Mutating a minibinder against 4-carboxymuconolactone decarboxylase

The target was 4-carboxymuconolactone decarboxylase from Actinomycetes, or possibly one domain of it: MTSGTDNGYLDGDQLRRDIMGDGWVDRSNSGSTDALAHFSQLAGLHAWNAFWARPGLELRIRSALTIGAMTAMEATDELSTHIQGSLRCGLLNPEEIREVLLHLIPYLGFLRVRQAIVVVNDILAEAEASGSASPGAN

The starting design was a minibinder of 70 residues: MTKEEAKQKGKEAVAYLKEQGVTDDDELIDAYLWTFWLASGNYSPDALEKIMDYIVEMDDEELKEEAGLN

Computed backbone of the complex, before any changes:
Amino acid sequence: MTSGTDNGYLDGDQLRRDIMGDGWVDRSNSGSTDALAHFSQLAGLHAWNAFWARPGLELRIRSALTIGAMTAMEATDELSTHIQGSLRCGLLNPEEIREVLLHLIPYLGFLRVRQAIVVVNDILAEAEASGSASPGAN
Amino acid sequence: MTKEEAKQKGKEAVAYLKEQGVTDDDELIDAYLWTFWLASGNYSPDALEKIMDYIVEMDDEELKEEAGLN
Repeated sequence: MTSGTDNGYLDGDQLRRDIMGDGWVDRSNSGSTDALAHFSQLAGLHAWNAFWARPGLELRIRSALTIGAMTAMEATDELSTHIQGSLRCGLLNPEEIREVLLHLIPYLGFLRVRQAIVVVNDILAEAEASGSASPGAN
Repeated sequence: MTKEEAKQKGKEAVAYLKEQGVTDDDELIDAYLWTFWLASGNYSPDALEKIMDYIVEMDDEELKEEAGLN
């Protein structure tokens, strides 16, 4: 586990400014986010284990929360990654993931939840086509 | 209320919202689906599952047709 976010900074914006420079960050905020998006992705990846390893919340609850967040954001690629990870690690089974998504309809609407269920169905269909009951990592 | 009567209520909700100036197709389709489900009077877990199974097989044009937008 890395302690990347516990490095003496009070917030992530100062860390980003120290690494990329104030001028670069200001330009990124005003029009382009390519370098910012790349930095945020790397920082998220390295900090991922630190947040998932925190005590106080079971991994299956963290998985359900994350699936819900990705559904709300319509982040379909990230959603697929987290669903596959949940199934691979045995955190949630397909029936539980479906119930998580159906529960979100009052908050997200039918269409956003439909999109997420299509992702689940595609993952499960690919596993059946390959002769596996458990989908592998992408 | 029959399934067909509930679908008709959904289409009426869409028509009303269009008269009120709603133009976004996704908002209209969501209103159709909400109204269809509510008007059906069947709120069992199985009924919701059947609606979701039904619409996941539809593409965007089929969803518009279902809501009466085409």

The site on the target was mostly helical. It offered the hydrophobic side chains of Leu102, Ile105, Phe110, Leu111, Val113, Ile117 and Val118, the charges of Arg98, Glu99 and Arg114, the polar Asn121, and Gly109 in a loop. Below, residues numbered above 70 belong to the target and all others to the binder. The structures and binding effects were model predictions, so experiments might show something different. The starting design could not be placed on the target with confidence.

Introducing p.Asp26Glu + p.Glu49His + p.Asp53Ser into the binder left its predicted affinity about the same. These mutations lengthened an acidic side chain in helix 2 and removed two negative charges from helix 3. Neither design had a reliable pose to interpret, and the starting sequence was kept.

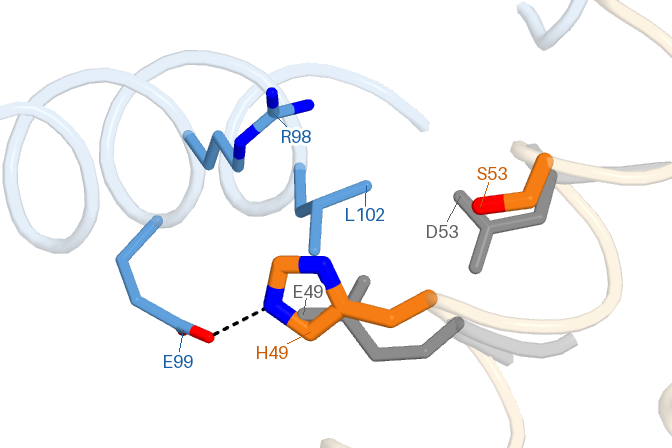
The binder's p.Glu49His + p.Asp53Ser with target Arg98, Glu99 and Leu102, showing old side chains in gray, new ones in orange and target residues in blue. The close-ups each come from a single predicted structure, whose polar contacts are dashed; the text goes by what most predictions agree on, which may be fewer bonds.

The predicted change in binding for p.Leu63Phe was a decrease. An aromatic ring replaced a branched side chain in helix 4, but no dependable contacts were available to explain the loss. The mutation was dropped.

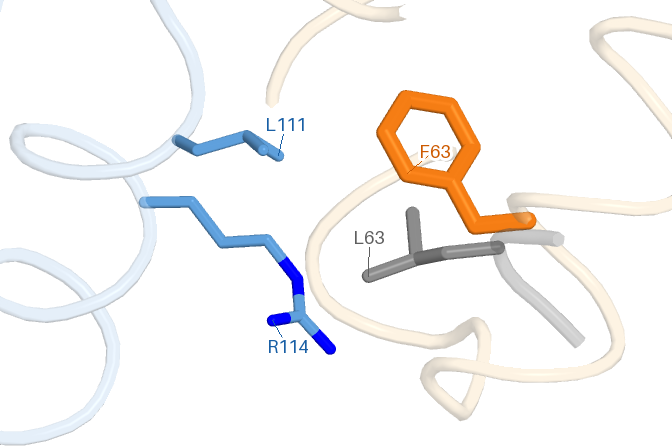
The binder's p.Leu63Phe with target Leu111 and Arg114.

For p.Asp30Pro + p.Leu48Arg + p.Asp53Asn, the predicted outcome was a loss of affinity. Proline in helix 2, or a charge at a hydrophobic position in helix 3, could have disturbed the fold. The placement remained uncertain, and none of the three was kept.

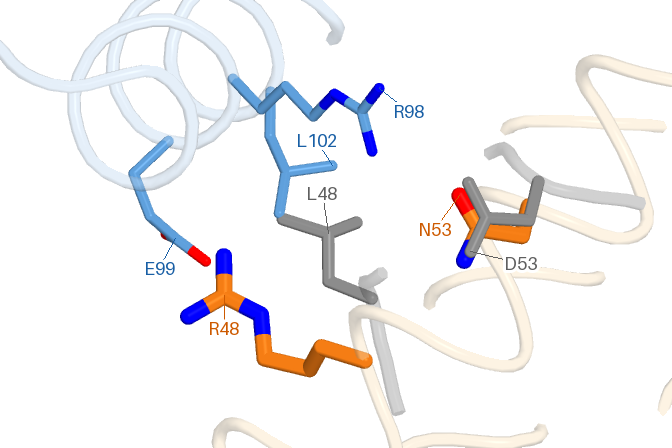
The mutations p.Leu48Arg + p.Asp53Asn with target Arg98, Glu99 and Leu102, the old binder laid onto the new pose.

In the p.Asp30Pro mutant, the binder's modelled hold on the target was weaker than the starting design's. Proline alone was therefore enough to do harm. It lacks a backbone amide hydrogen and may have distorted helix 2, though there was no trustworthy pose to check. Asp30 stayed.

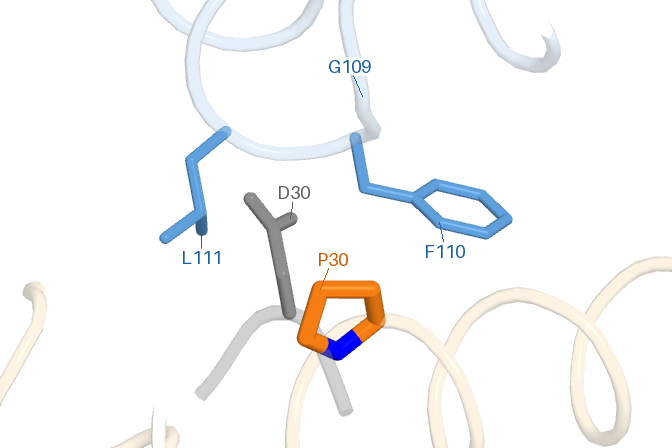
The binder's p.Asp30Pro with target Gly109, Phe110 and Leu111.

In the p.Trp34Met mutant, predicted recognition of the target improved. The binder now took a well-defined position, with Met34 of helix 2 against the target's Phe110. The smaller, flexible side chain may have made room for that ring where tryptophan could not. This became the best design so far.

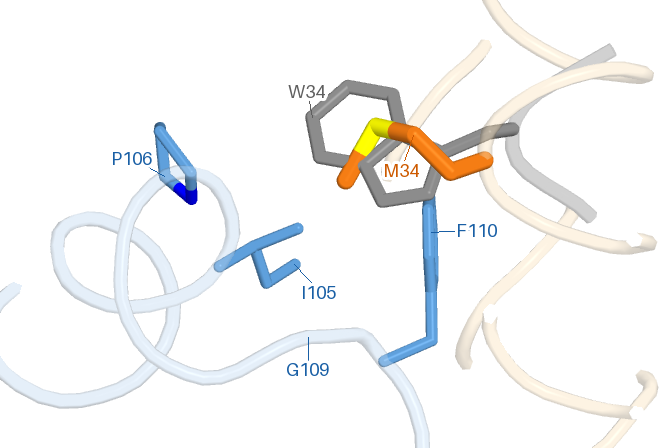
The binder's p.Trp34Met with target Ile105, Pro106, Gly109 and Phe110.

Once p.Val56Ala was in the sequence, computed affinity was lower. Val56 in helix 3 had rested against the target's Val118, and the alanine mutant had no clear placement. A lone methyl group probably supplied too little hydrophobic surface, and valine was retained.

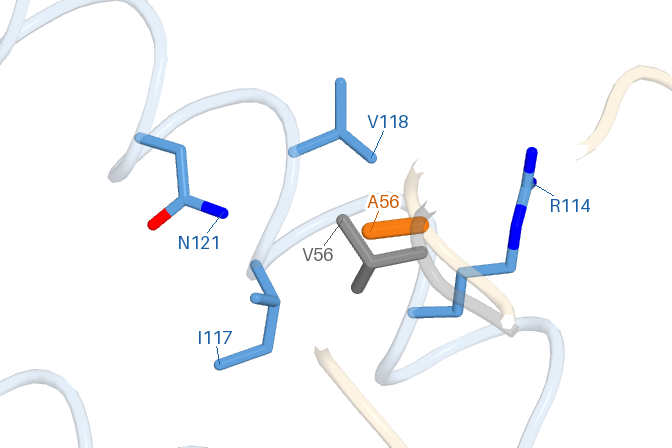
The binder's p.Val56Ala with target Arg114, Ile117, Val118 and Asn121.

Introducing p.Asp30Leu lowered predicted affinity sharply. Asp30 had touched the target's Gly109 and Leu111 and formed hydrogen bonds to the backbone of Phe110 and Leu111. Backbone NH groups at the start of a helix often need partners, which a carboxylate can supply and a leucine side chain cannot. That probably explained why this mutant lost its defined pose. It was discarded.

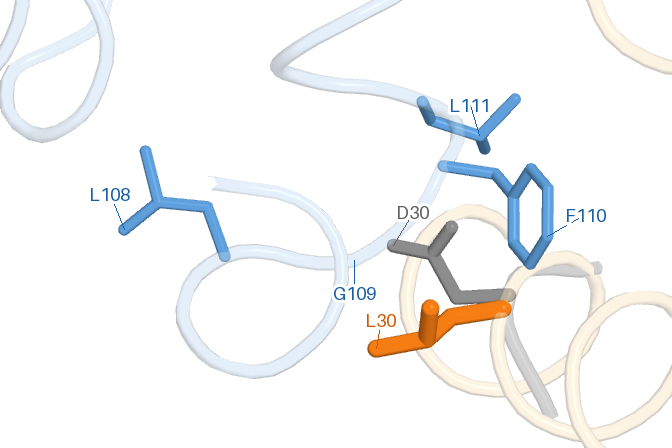
The p.Asp30Leu mutant laid onto the earlier design's pose, with target Leu108, Gly109, Phe110 and Leu111.

The computed effect of p.Met52Leu + p.Leu63Ile was a decrease in binding. Met52 had lain among the target's Ile105, Val113, Arg114 and Ile117, while Leu63 had met Leu111 and Arg114. The mutant could not be placed reliably and was set aside. Both replacements were still hydrophobic, which suggested that shape mattered at one or both positions.

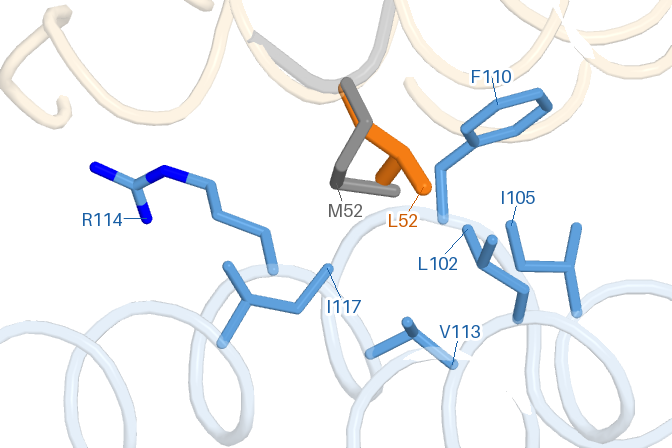
The binder's p.Met52Leu with target Leu102, Ile105, Phe110, Val113, Arg114 and Ile117.

For p.Glu49Asp, the prediction was a gain of affinity. Glu49 had leaned on the target's Arg98 and formed a salt bridge with it, but also sat near the negative Glu99. The shorter Asp49 kept the bridge without that close approach in this model, and the binder's Met52 gained contact with Leu102. Less repulsion or better packing may have helped. The mutation was carried forward.

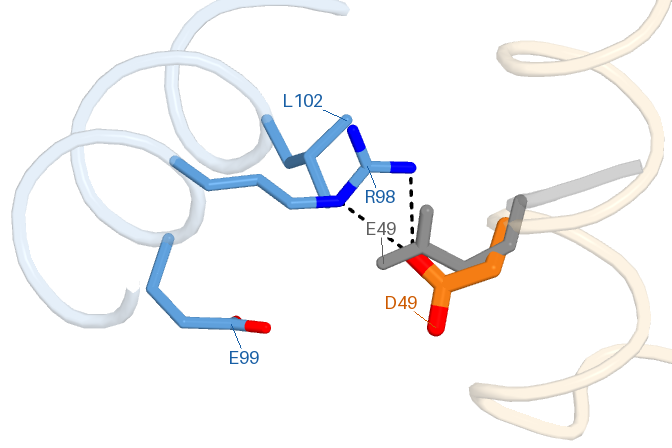
The binder's p.Glu49Asp with target Arg98, Glu99 and Leu102.

With p.Leu33Val + p.Trp37Gln + p.Leu48Ile, the binder's predicted hold was far weaker. All three original side chains had contacted the target's Phe110, and no convincing pose survived their replacement. The hydrophobic surroundings of that ring had probably been disrupted, although no single mutation could be blamed. The set was dropped.

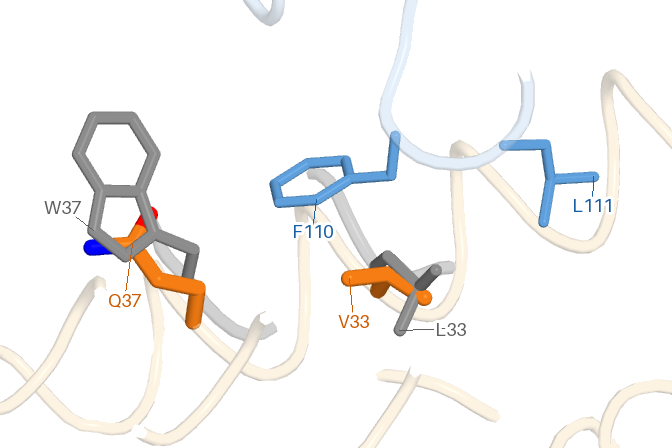
The binder's p.Leu33Val + p.Trp37Gln with target Phe110 and Leu111.

In the p.Asp30Glu + p.Met34Gln mutant, modelled recognition was far better than in the best design so far. Glu30 preserved the hydrogen bonds to the target backbone and lay against Gly109 and Phe110, where aspartate had met Gly109 and Leu111. Gln34 touched Phe110, as methionine had.

The surrounding contacts also shifted. The binder's Leu33 gained Leu111, Met52 gained Phe110, and Leu48 exchanged Phe110 for Leu102, while Ile51 lost its steady contact with Phe110 and Leu63 left Leu111. The longer acid may have let the helices settle differently while staying anchored, but its contribution could not be separated from glutamine's. Both mutations were carried forward.

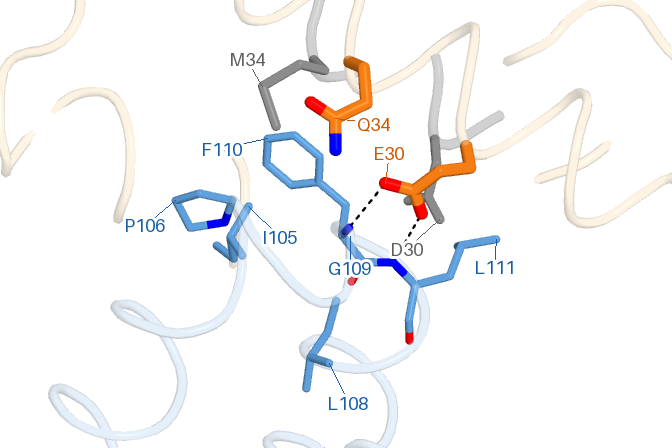
The binder's p.Asp30Glu + p.Met34Gln with target Ile105, Pro106, Leu108, Gly109, Phe110 and Leu111.

Once p.Trp37Tyr was in place, expected affinity was about unchanged. Tyrosine met the target's Phe110 as tryptophan had, although the binder's Ile55 lost contact with that ring. Either aromatic side chain seemed adequate, and Trp37 stayed.

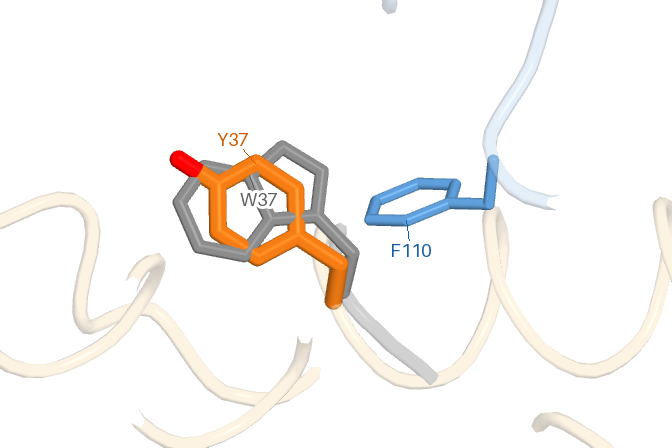
The binder's p.Trp37Tyr with target Phe110.

Introducing p.Leu33Asp greatly reduced predicted affinity. Leu33 had nestled against the target's Phe110 and Leu111, whereas the aspartate mutant had no dependable pose. Burying a charge against these nonpolar side chains would probably have cost it its hydration with little in return. The mutation was rejected.

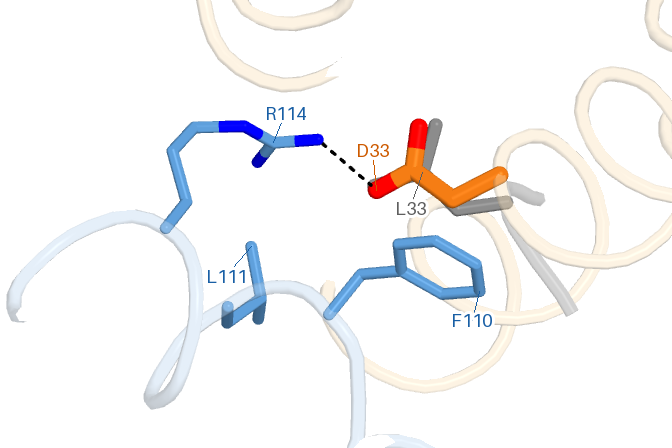
The binder's p.Leu33Asp with target Phe110, Leu111 and Arg114.

The predicted change in binding for p.Leu33Phe + p.Phe36Leu + p.Ile51Leu was an increase. Phe33 kept contact with the target's Phe110 but gave up Leu111, and Leu51 settled against Phe110, which isoleucine had only grazed. Position 36 had no consistent target contact before or after, and the binder's Leu48 lost Leu102. A closer fit around Phe110 may have outweighed the losses, though no mutation was tested alone. All three were kept.

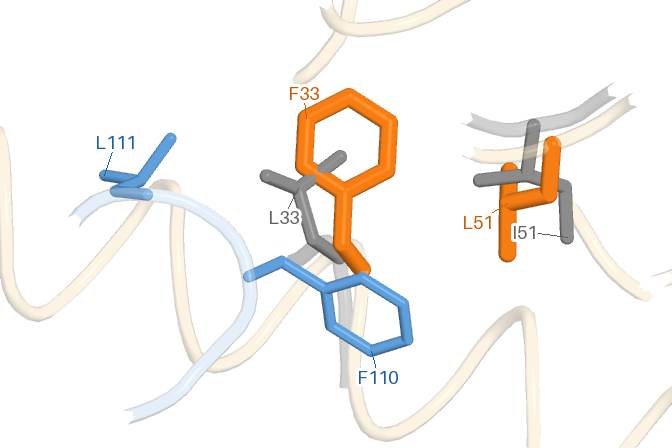
The binder's p.Leu33Phe + p.Ile51Leu with target Phe110 and Leu111.

In the p.Glu30Arg mutant, the computed hold on the target was much weaker. Arg30 touched the target's Gly109 and Leu111, but the hydrogen bonds to the backbone disappeared, and the binder's Gln34 lost Phe110. Arginine's side chain donates hydrogen bonds, so the result supported the inference that this position needed an acceptor. Glu30 remained.

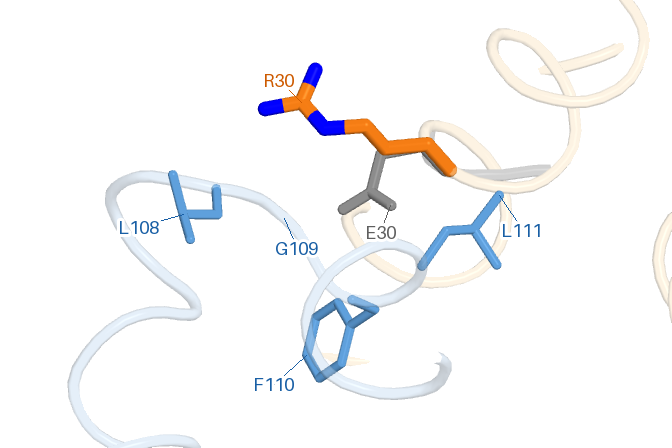
The binder's p.Glu30Arg with target Leu108, Gly109, Phe110 and Leu111.

Once p.Ile29Leu + p.Glu30Thr + p.Ile55Phe was in the sequence, predicted affinity was far lower. Ile29 had contacted the target's Leu111, Glu30 had bonded to its backbone, and Ile55 had touched Phe110 and Arg114, with a backbone hydrogen bond to the latter. The mutant's placement was uncertain. Threonine, short and uncharged, was probably a poor substitute for the carboxylate, but the other mutations could also have contributed. None was kept.

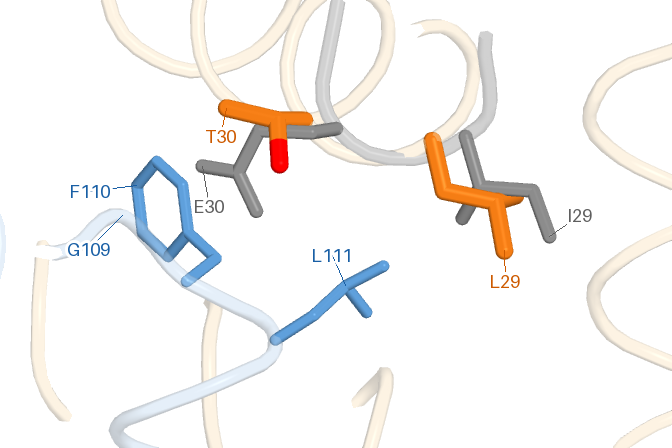
The mutations p.Glu30Thr + p.Ile29Leu with target Gly109, Phe110 and Leu111, the mutant laid onto the earlier design's pose.

The best design overall differed from the start by p.Asp30Glu + p.Leu33Phe + p.Trp34Gln + p.Phe36Leu + p.Glu49Asp + p.Ile51Leu. It was predicted to bind far better than the starting design, through a confidently modelled interface.

Its sequence was: MTKEEAKQKGKEAVAYLKEQGVTDDDELIEAYFQTLWLASGNYSPDALDKLMDYIVEMDDEELKEEAGLN

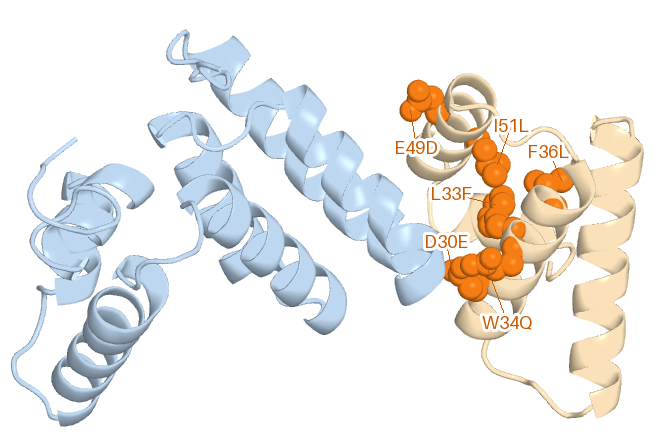
The whole final complex, with the target in pale blue, the binder in pale orange and the side chains that differ from the start as orange spheres.

Taken together, the predictions favored a carboxylate at binder position 30 to accept hydrogen bonds from the backbone of the target's Phe110 and Leu111. They also favored a largely hydrophobic enclosure for the Phe110 ring, built from Phe33, Gln34, Trp37, Leu51, Met52 and Ile55. Flexible methionine or glutamine suited position 34, and tryptophan or tyrosine suited position 37.

Around that center, the binder's Asp26 and Ile29 covered Leu111, Met52 also reached Leu102, Ile105, Val113 and Arg114, and Val56 met Arg114 and Ile117. The target's Arg114 further touched Leu63 and formed hydrogen bonds with the backbone of Ile55 and Met58. The short acids Asp49 and Asp53 paired with Arg98, although Asp49 lay near Glu99 in the final model, so that repulsion had not been removed for good.

The predictions disfavored proline, leucine or arginine at position 30, aspartate at 33, tryptophan at 34, alanine at 56 and, in the starting design, phenylalanine at 63. Above all, they favored keeping the acidic anchor on the target backbone and fitting nonpolar side chains closely around Phe110.